# Mutations in an antibody Fv against galactosyldiacylglycerol synthase

The target is a galactosyldiacylglycerol synthase from Bacteroidota, possibly a single domain of the protein.

Target sequence: MVKIFDLESDQFIVDLTDEEFAALAEALEEDSIGDVDYYLHVTDVEFIEEQGTSVSLIAKLKAMLEGREDREIRFQRM

Starting Fv: VH: EVQLLESGGGLVQPGGSLRLSCAASGFTFRIYDMSWVRQAPGKGLEWVSAIKQRGGTTYYADSVKGRFTISRDNSKNTLYLQMNSLRAEDTAVYYCAKIHRHSGAFPFWGQGTLVTVSS VL: DIQMTQSPSSLSASVGDRVTITCRASQSVSIWLNWYQQKPGKAPKLLIYAGSYLASGVPSRFSGSGSGTDFTLTISSLQPEDFATYYCQQGRTPPWTFGQGTKVEIK

A model of the two together, with the target as the first chain:
């Protein structure tokens, strides 16, 4: 289970399963397992959608943006 | 307000070196991929180099590979370009830019710093 | 490397004209094609990204279309502030290459 927060406000946004997080981390080309702060842009969601990723992950990514063009986020693992 | 401010340009002889800096403010610099793009006087745009948010991965155009080194210091919100073995064709305005990771777009640019390589 | 070819290299137009600029890639870039406007002495400004998305603050008279290898930037009704040089740029694969530019001049 991975929790996603708004980086600036620390508002909780959504949970990801470990499988969903692994798919997201691969698409973001994470450099290190300790890197928990990211910039998410609408074009990142389109790229991930092109990969044939699960409908549930795509829906959660869109929820993270909340209609915004982009958002700064933080992951928190349990 | 987002700002990118390049510095370190100037006149240098062929074979010389310069180090460009780009001071960033108004955004969380450490989570953005960054790039250098240049434009020779009266010419078009040429991508030069890019670096991922943590600095672990770097990219270079073939024209500068082996001569230029991109780096960043996230504690100082600063992007760097070390330019060695400079040639006349490196003469350009050098822009610092944010990059969208997957679209490859440059949504925000600095004002640029001029590098002139001349005898 | 993916070469980007813009057409035309320059054009003259009047305020109110519909202007069309094309960009052709030497191989497919999917939707990952971006457009910039640049005025003399200024940095480029992103207009369109990922083929057709309008960047924040860009007027709706600008639009982008195309995919694969052929892309178009359209200005539906040219305004005085639109006289500038326009560049396409593929964002699919490094090196992120630019077209040679299209200069739009007042007639």
């Amino acid at each position: 289970m991975v929790k996603i927060f708004d980086l600036e406000s620390d508002q909780f946004i959504v949970d990801l399963t470990d499988e969903e997080f692994a798919a997201l981390a691969e698409a973001l080309e994470e450099d290190s397992i300790g890197d928990v702060d990211y910039y998410l842009h609408v074009t990142d969601v389109e790229f991930i959608e092109e990969q044939g990723t699960s409908v549930s992950l795509i829906a959660k990514l869109k929820a993270m943006l909340e209609g915004r063009e982009d958002r700064e986020i933080r992951f928190q693992r349990m | 307000e987002v700002q990118l401010l390049e510095s370190g340009g100037g006149l240098v002889q062929p074979g010389g070196s310069l180090r460009l800096s780009c001071a960033a403010s108004g955004f969380t610099f450490r989570i953005y991929d960054m790039s250098w793009v240049r434009q020779a006087p009266g010419k078009g745009l040429e991508w030069v180099s890019a670096i991922k948010q943590r600095g672990g991965t770097t990219y270079y155009a073939d024209s500068v590979k082996g001569r230029f080194t991109i780096s960043r210091d996230n504690s100082k919100n600063t992007l760097y370009l070390q330019m060695n073995s400079l040639r006349a064709e490196d003469t350009a305005v050098y822009y610092c830019a944010k990059i969208h990771r997957h679209s490859g777009a440059f949504p925000f640019w600095g004002q640029g710093t001029l590098v002139t390589v001349s005898s | 490397d993916i070469q980007m070819t813009q057409s035309p290299s320059s054009l003259s137009a009047s305020v109110g004209d519909r202007v069309t600029i094309t960009c052709r890639a030497s191989q497919s870039v999917s939707i990952w094609l971006n457009w910039y406007q640049q005025k003399p002495g200024k940095a480029p400004k992103l207009l369109i990204y990922a083929g057709s998305y309008l960047a924040s603050g860009v007027p709706s008279r600008f639009s982008g279309s195309g995919s694969g290898t052929d892309f178009t930037l359209t200005i539906s009704s040219l305004q005085p502030e639109d006289f500038a040089t326009y560049y396409c740029q593929q964002g699919r694969t490094p090196p992120w290459t630019f077209g040679q530019g299209t200069k739009v001049e007042i007639k």

The site is strongly acidic. It spans loops carrying Glu29, Glu30 and Asp37, strand residues Tyr39, His41 and Glu72, and a helical stretch from Val42 to Glu50. Antibody residues are labeled VH or VL, unlabeled residues are the target's, and numbering is sequential along each chain.

Each candidate is compared with its parent, the best design so far. All structures and effects come from a structural model and, though plausible, remain untested by experiment.

## VH Tyr32→Asp / VH Arg54→Tyr / VH Thr57→Leu / VL Ser30→Ala

VH Tyr32 rests against Tyr39 and hydrogen-bonds to Glu72, while VH Arg54 contacts Asp35. VH Thr57 grazes Asp31, and VL Ser30 hydrogen-bonds to Glu50. The combination is predicted to be harmful, and its binding mode is uncertain. Making the antibody more negative probably suits this acidic site poorly, although no individual mutation can be blamed.

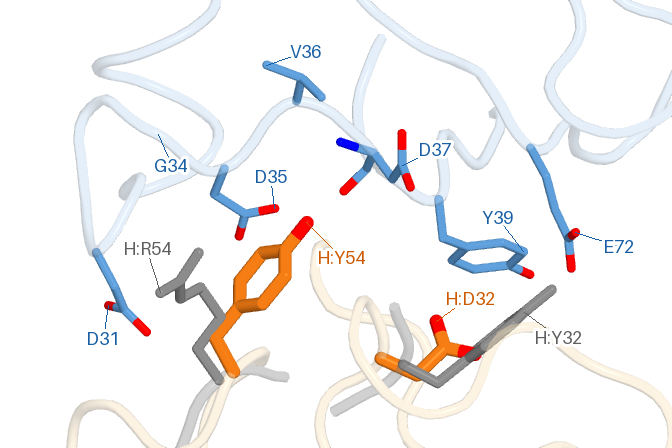
VH Arg54→Tyr and VH Tyr32→Asp on the parent's pose near Asp35, Tyr39 and Glu72, with old side chains gray, new ones orange and target residues blue. Dashes in these pictures mark polar contacts in a single prediction; the text counts only contacts that most of the models share.

## VL Ser30→Tyr

The small hydroxyl side chain of VL Ser30 bonds to Glu50. The calculation disfavors tyrosine here and yields no reliable placement. The longer side chain may be unable to bring its hydroxyl to the same spot.

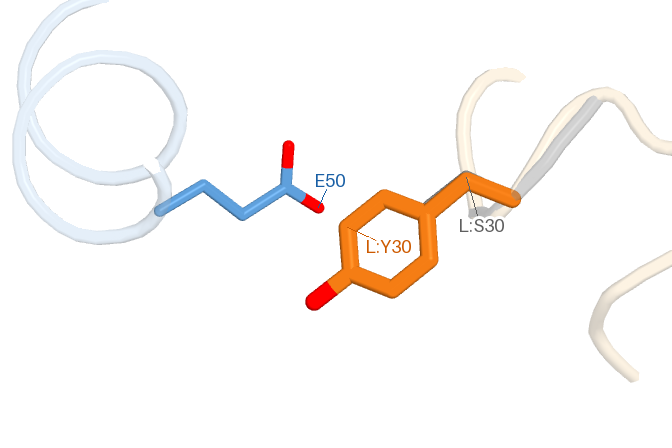
VL Ser30→Tyr beside Glu50, overlaid on the parent's pose.

## VH Ile31→Phe / VH His100→Lys

VH Ile31 sits among Asp37, Tyr39 and Glu72, and VH His100 lies against His41. The predicted effect is strongly negative, with no dependable complex to inspect. Phenylalanine may crowd its neighbors, or lysine may substitute poorly for the ring.

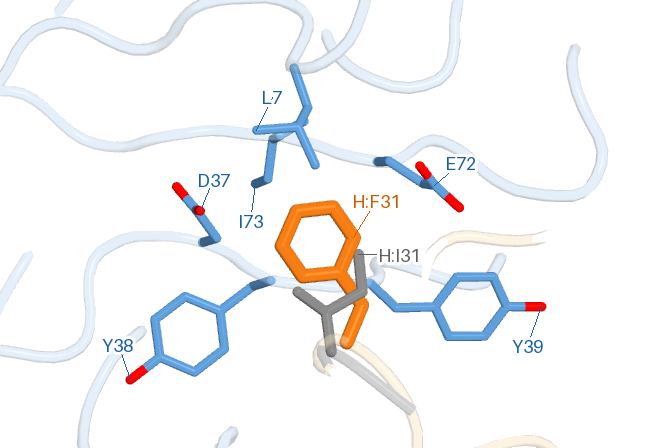
VH Ile31→Phe near Asp37, Tyr39 and Glu72, on the parent's pose.

## VH Arg30→Leu / VH Arg54→His

VH Arg30 forms a salt bridge with Asp37, and VH Arg54 leans on Asp35. Replacing both is expected to reduce affinity. The new contacts are unresolved, but losing positive charge beside these aspartates is a plausible cause.

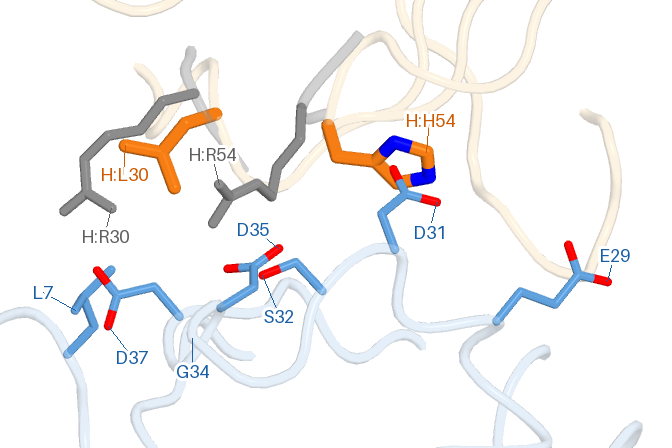
VH Arg54→His and VH Arg30→Leu near Asp35 and Asp37, on the parent's pose.

## VH His102→Asn

In CDR-H3, VH His102 hydrogen-bonds to Asp44 and the Ala27 backbone while packing against Asp44 and Phe47. Asparagine is computed to be highly unfavorable and leaves the docking uncertain. Its amide can hydrogen-bond, which suggests that the ring's shape also matters.

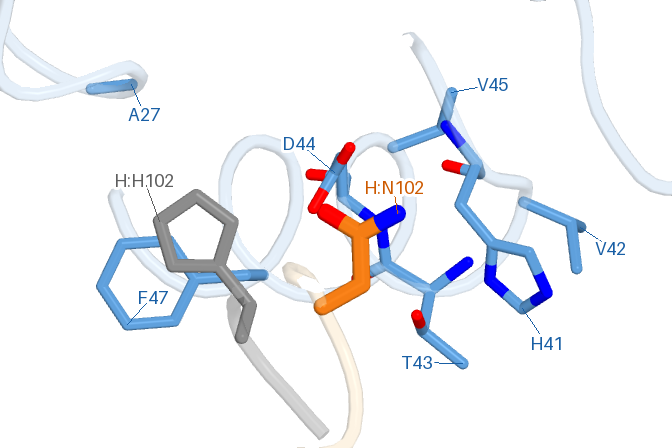
VH His102→Asn near Ala27, Asp44 and Phe47, on the parent's pose.

## VH Arg54→Tyr / VL Tyr53→Leu

VH Arg54 contacts Asp35, while VL Tyr53 both rests on Glu46 and hydrogen-bonds to it. This pair is predicted to be very harmful, and the model cannot place the Fv with confidence. Leucine cannot donate the bond to Glu46 and tyrosine lacks arginine's charge, so either change could contribute.

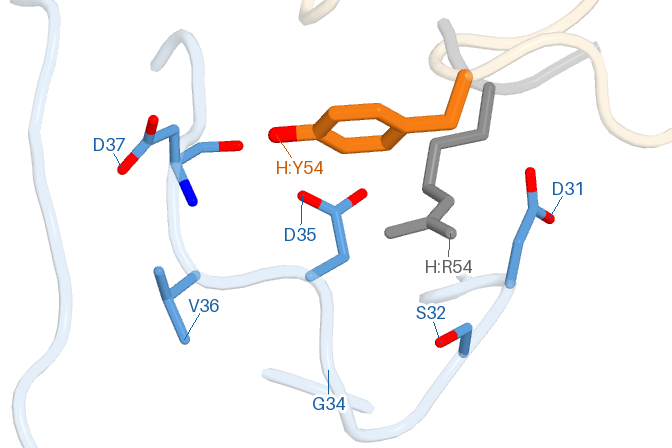
VH Arg54→Tyr near Asp35 and Asp37, on the parent's pose.

## VH His102→Lys

This mutation puts a flexible cation where VH His102 meets Ala27, Asp44 and Phe47. The calculation strongly disfavors it and gives no trustworthy binding mode. Even beside an aspartate, charge apparently cannot replace the imidazole's fit.

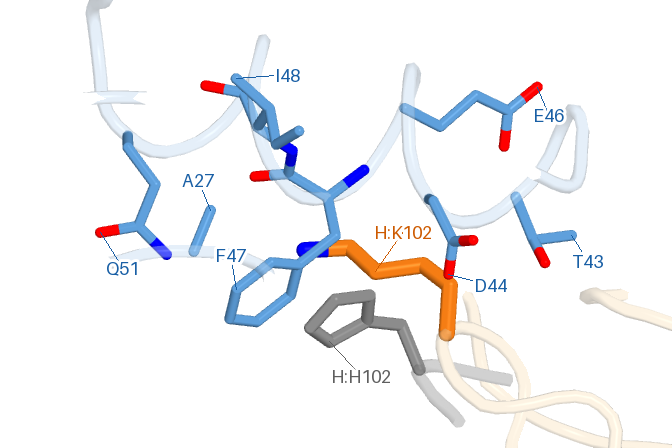
VH His102→Lys near Ala27, Asp44 and Phe47, on the parent's pose.

## VL Trp32→Tyr

VL Trp32 covers Thr43, Glu46 and Phe47 on the helix. Tyrosine is expected to reduce affinity sharply. No convincing complex emerges, but the smaller ring probably covers too little of this surface.

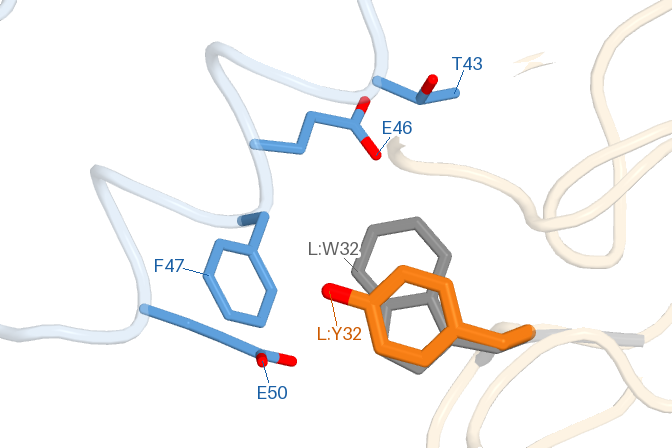
VL Trp32→Tyr near Thr43, Glu46 and Phe47, on the parent's pose.

## VH Thr28→Val

VH Thr28 hydrogen-bonds to Glu72. The similarly sized valine is predicted to be harmless but offers no gain, so the starting design remains the parent. VH Val28 packs against Leu7 and Glu72, while VH Arg30 loses its packing on Asp37. The new nonpolar contact may offset the missing hydrogen bond.

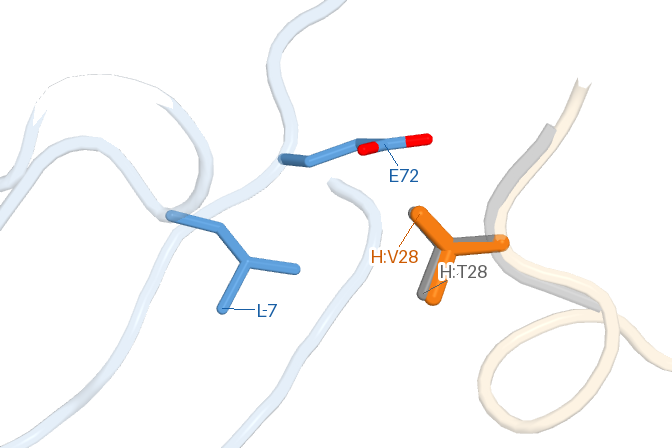
VH Thr28→Val with Leu7 and Glu72.

## VH Tyr32→His

VH Tyr32 packs against Tyr39 and Glu72 and hydrogen-bonds to the latter. Histidine is computed to be favorable, and this candidate becomes the parent. VH His32 retains the Tyr39 contact and the hydrogen bond but no longer packs on Glu72. A smaller polar ring may fit more easily, though the contacts alone do not explain the gain.

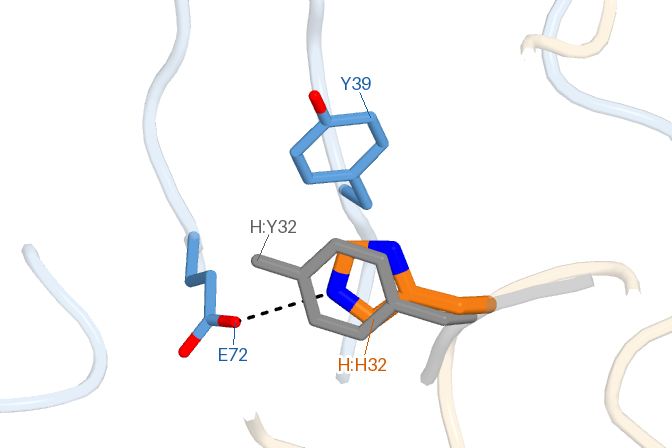
VH Tyr32→His with Tyr39 and Glu72.

## VH Lys52→Arg / VH Gly55→Arg

In the current parent, VH Lys52 lies against Glu29, and VH Gly55 has no consistent partner. The predicted effect is positive, and both mutations are carried forward. VH Arg52 forms a salt bridge with Glu29, whereas VH Arg55 makes no stable contact. VH Arg54 gains a salt bridge and a backbone hydrogen bond with Asp37, VH Thr28 reaches Leu7, and VH Gln53 loses its bond to Asp35. Better charge pairing with the acidic loop is the likely reason.

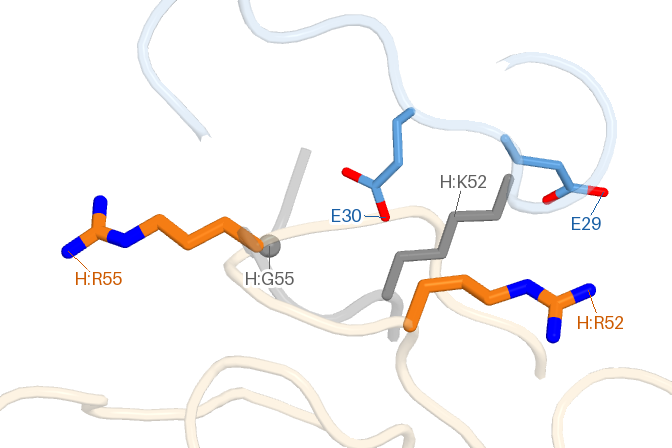
VH Lys52→Arg and VH Gly55→Arg with Glu29 and Glu30.

## VH Thr28→Met / VH His100→Ser / VH Arg101→His / VH His102→Leu

VH Thr28 touches Leu7 and bonds to Glu72. VH His100 engages His41, VH Arg101 bonds to the Leu28 backbone, and VH His102 holds Ala27, Asp44 and Phe47. The set is computed to be highly unfavorable, with no settled binding mode. Losing the imidazole at VH position 102 may suffice, as in the single substitutions, but the other mutations could contribute.

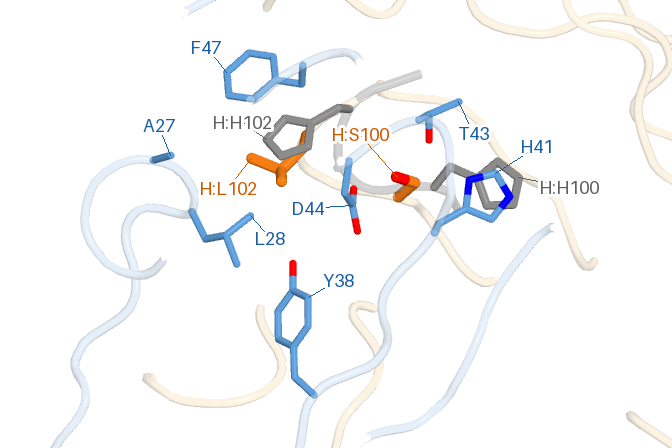
VH His102→Leu and VH His100→Ser with His41, Asp44 and Phe47.

## VH His32→Leu / VH Gln53→Tyr

VH His32 contacts Tyr39 and hydrogen-bonds to Glu72, while VH Gln53 now bonds to Glu30. The predicted effect is strongly negative. VH Leu32 keeps only the Tyr39 contact, and VH Tyr53 lies against Tyr38 without the Glu30 bond. VH Thr28 loses Leu7, VH Ile31 loses Tyr38, and the salt bridge from VH Arg54 to Asp37 breaks. The added packing seems insufficient to repay these combined losses.

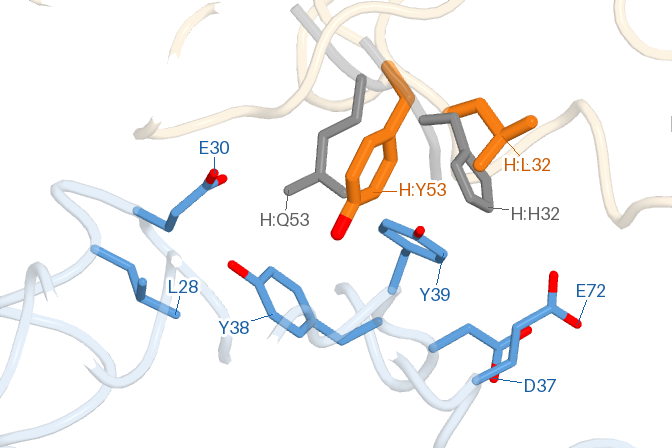
VH Gln53→Tyr and VH His32→Leu with Glu30, Tyr38, Tyr39 and Glu72.

## VH Arg54→His

VH Arg54 now forms salt bridges with Glu30, Asp35 and Asp37 and bonds to the Asp37 backbone. Histidine is predicted to be very harmful, and the Fv's placement becomes uncertain. In this parent, a shorter, mostly neutral side chain probably leaves the acidic cluster uncompensated.

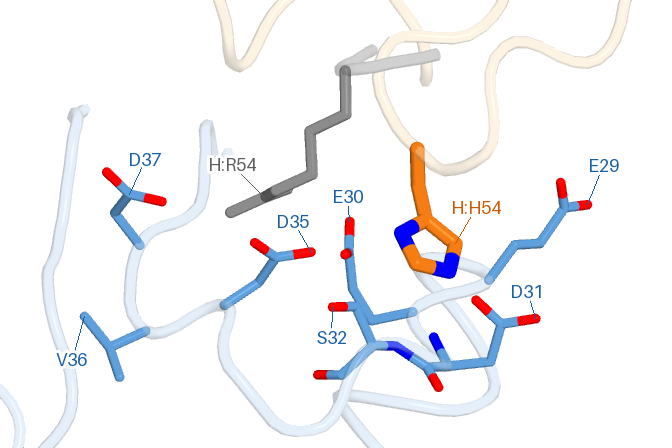
VH Arg54→His near Glu30, Asp35 and Asp37, on the parent's pose.

## VH Ile31→Leu / VH Arg54→His / VH Ala105→Ile / VH Pro107→Phe

VH Ile31 contacts Asp37, Tyr38, Tyr39 and Glu72, and VH Arg54 ties into the acidic cluster. VH Ala105 and VH Pro107 have no lasting target contacts. Together, the mutations are expected to enhance affinity greatly, and all are retained.

VH Leu31 keeps Asp37 and Glu72, while VH His54 rests on Val36 and preserves the Asp37 backbone bond. VH Phe107 packs against His41, and VH Ile105 brushes His41 and Thr43. VH Arg52 gains a salt bridge to Glu30 and a bond to the Glu29 backbone, and VH His100 bonds to Asp44. VH Thr28 loses Leu7 and its backbone bond to Glu72, and VH His32 also loses its Glu72 bond.

Because VH Arg54→His is disfavored alone, the gain appears to depend on its companions. They may fill space around His41 while VH Arg52 takes over Glu30, but their separate contributions are unknown.

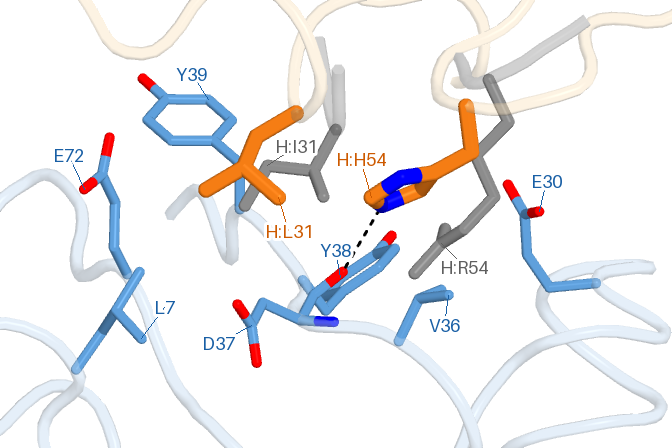
VH Ile31→Leu and VH Arg54→His with Val36, Asp37 and Glu72.

## Final design and the target's preferences

The last candidate is the best overall, with a confidently modelled interface and a large predicted advantage over the start. It carries VH Ile31→Leu / Tyr32→His / Lys52→Arg / Arg54→His / Gly55→Arg / Ala105→Ile / Pro107→Phe, with VL unchanged.

Final Fv: VH: EVQLLESGGGLVQPGGSLRLSCAASGFTFRLHDMSWVRQAPGKGLEWVSAIRQHRGTTYYADSVKGRFTISRDNSKNTLYLQMNSLRAEDTAVYYCAKIHRHSGIFFFWGQGTLVTVSS VL: DIQMTQSPSSLSASVGDRVTITCRASQSVSIWLNWYQQKPGKAPKLLIYAGSYLASGVPSRFSGSGSGTDFTLTISSLQPEDFATYYCQQGRTPPWTFGQGTKVEIK

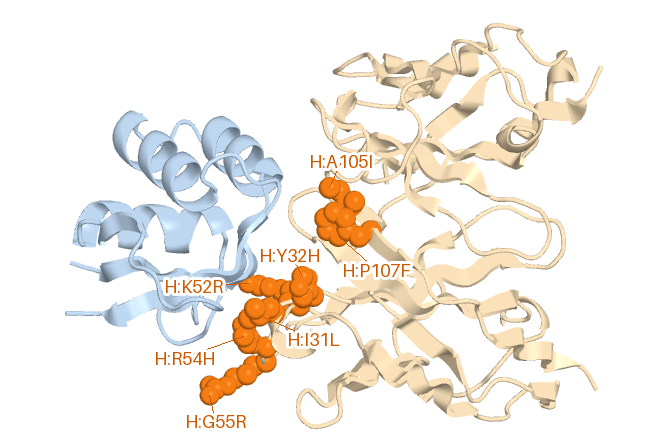
The final complex, with the target pale blue, the Fv pale orange and side chains that differ from the start as orange spheres.

The predictions favor cations and hydrogen-bond donors facing the acidic loops: VH Arg30 at Asp37, and VH Arg52, VH Gln53 and VH Arg101 around Glu30. On the helix, they favor the imidazole of VH His102 and the broad ring of VL Trp32 against Phe47, with hydroxyls from VL Ser30 and VL Tyr53 meeting Glu50 and Glu46. Along the strands, the favored design places compact VH His32 against Tyr39, aliphatic VH Leu31 against Glu72, and the rings of VH His100, VH Phe107 and VL Tyr49 around His41. VH position 28 accepts threonine or valine.

The calculations argue against replacing VH His102, shrinking VL Trp32, enlarging VL Ser30 to tyrosine, or removing positive charge near the acidic loops without compensating contacts. Histidine at VH position 54 is favored only together with the changes at VH positions 31, 105 and 107.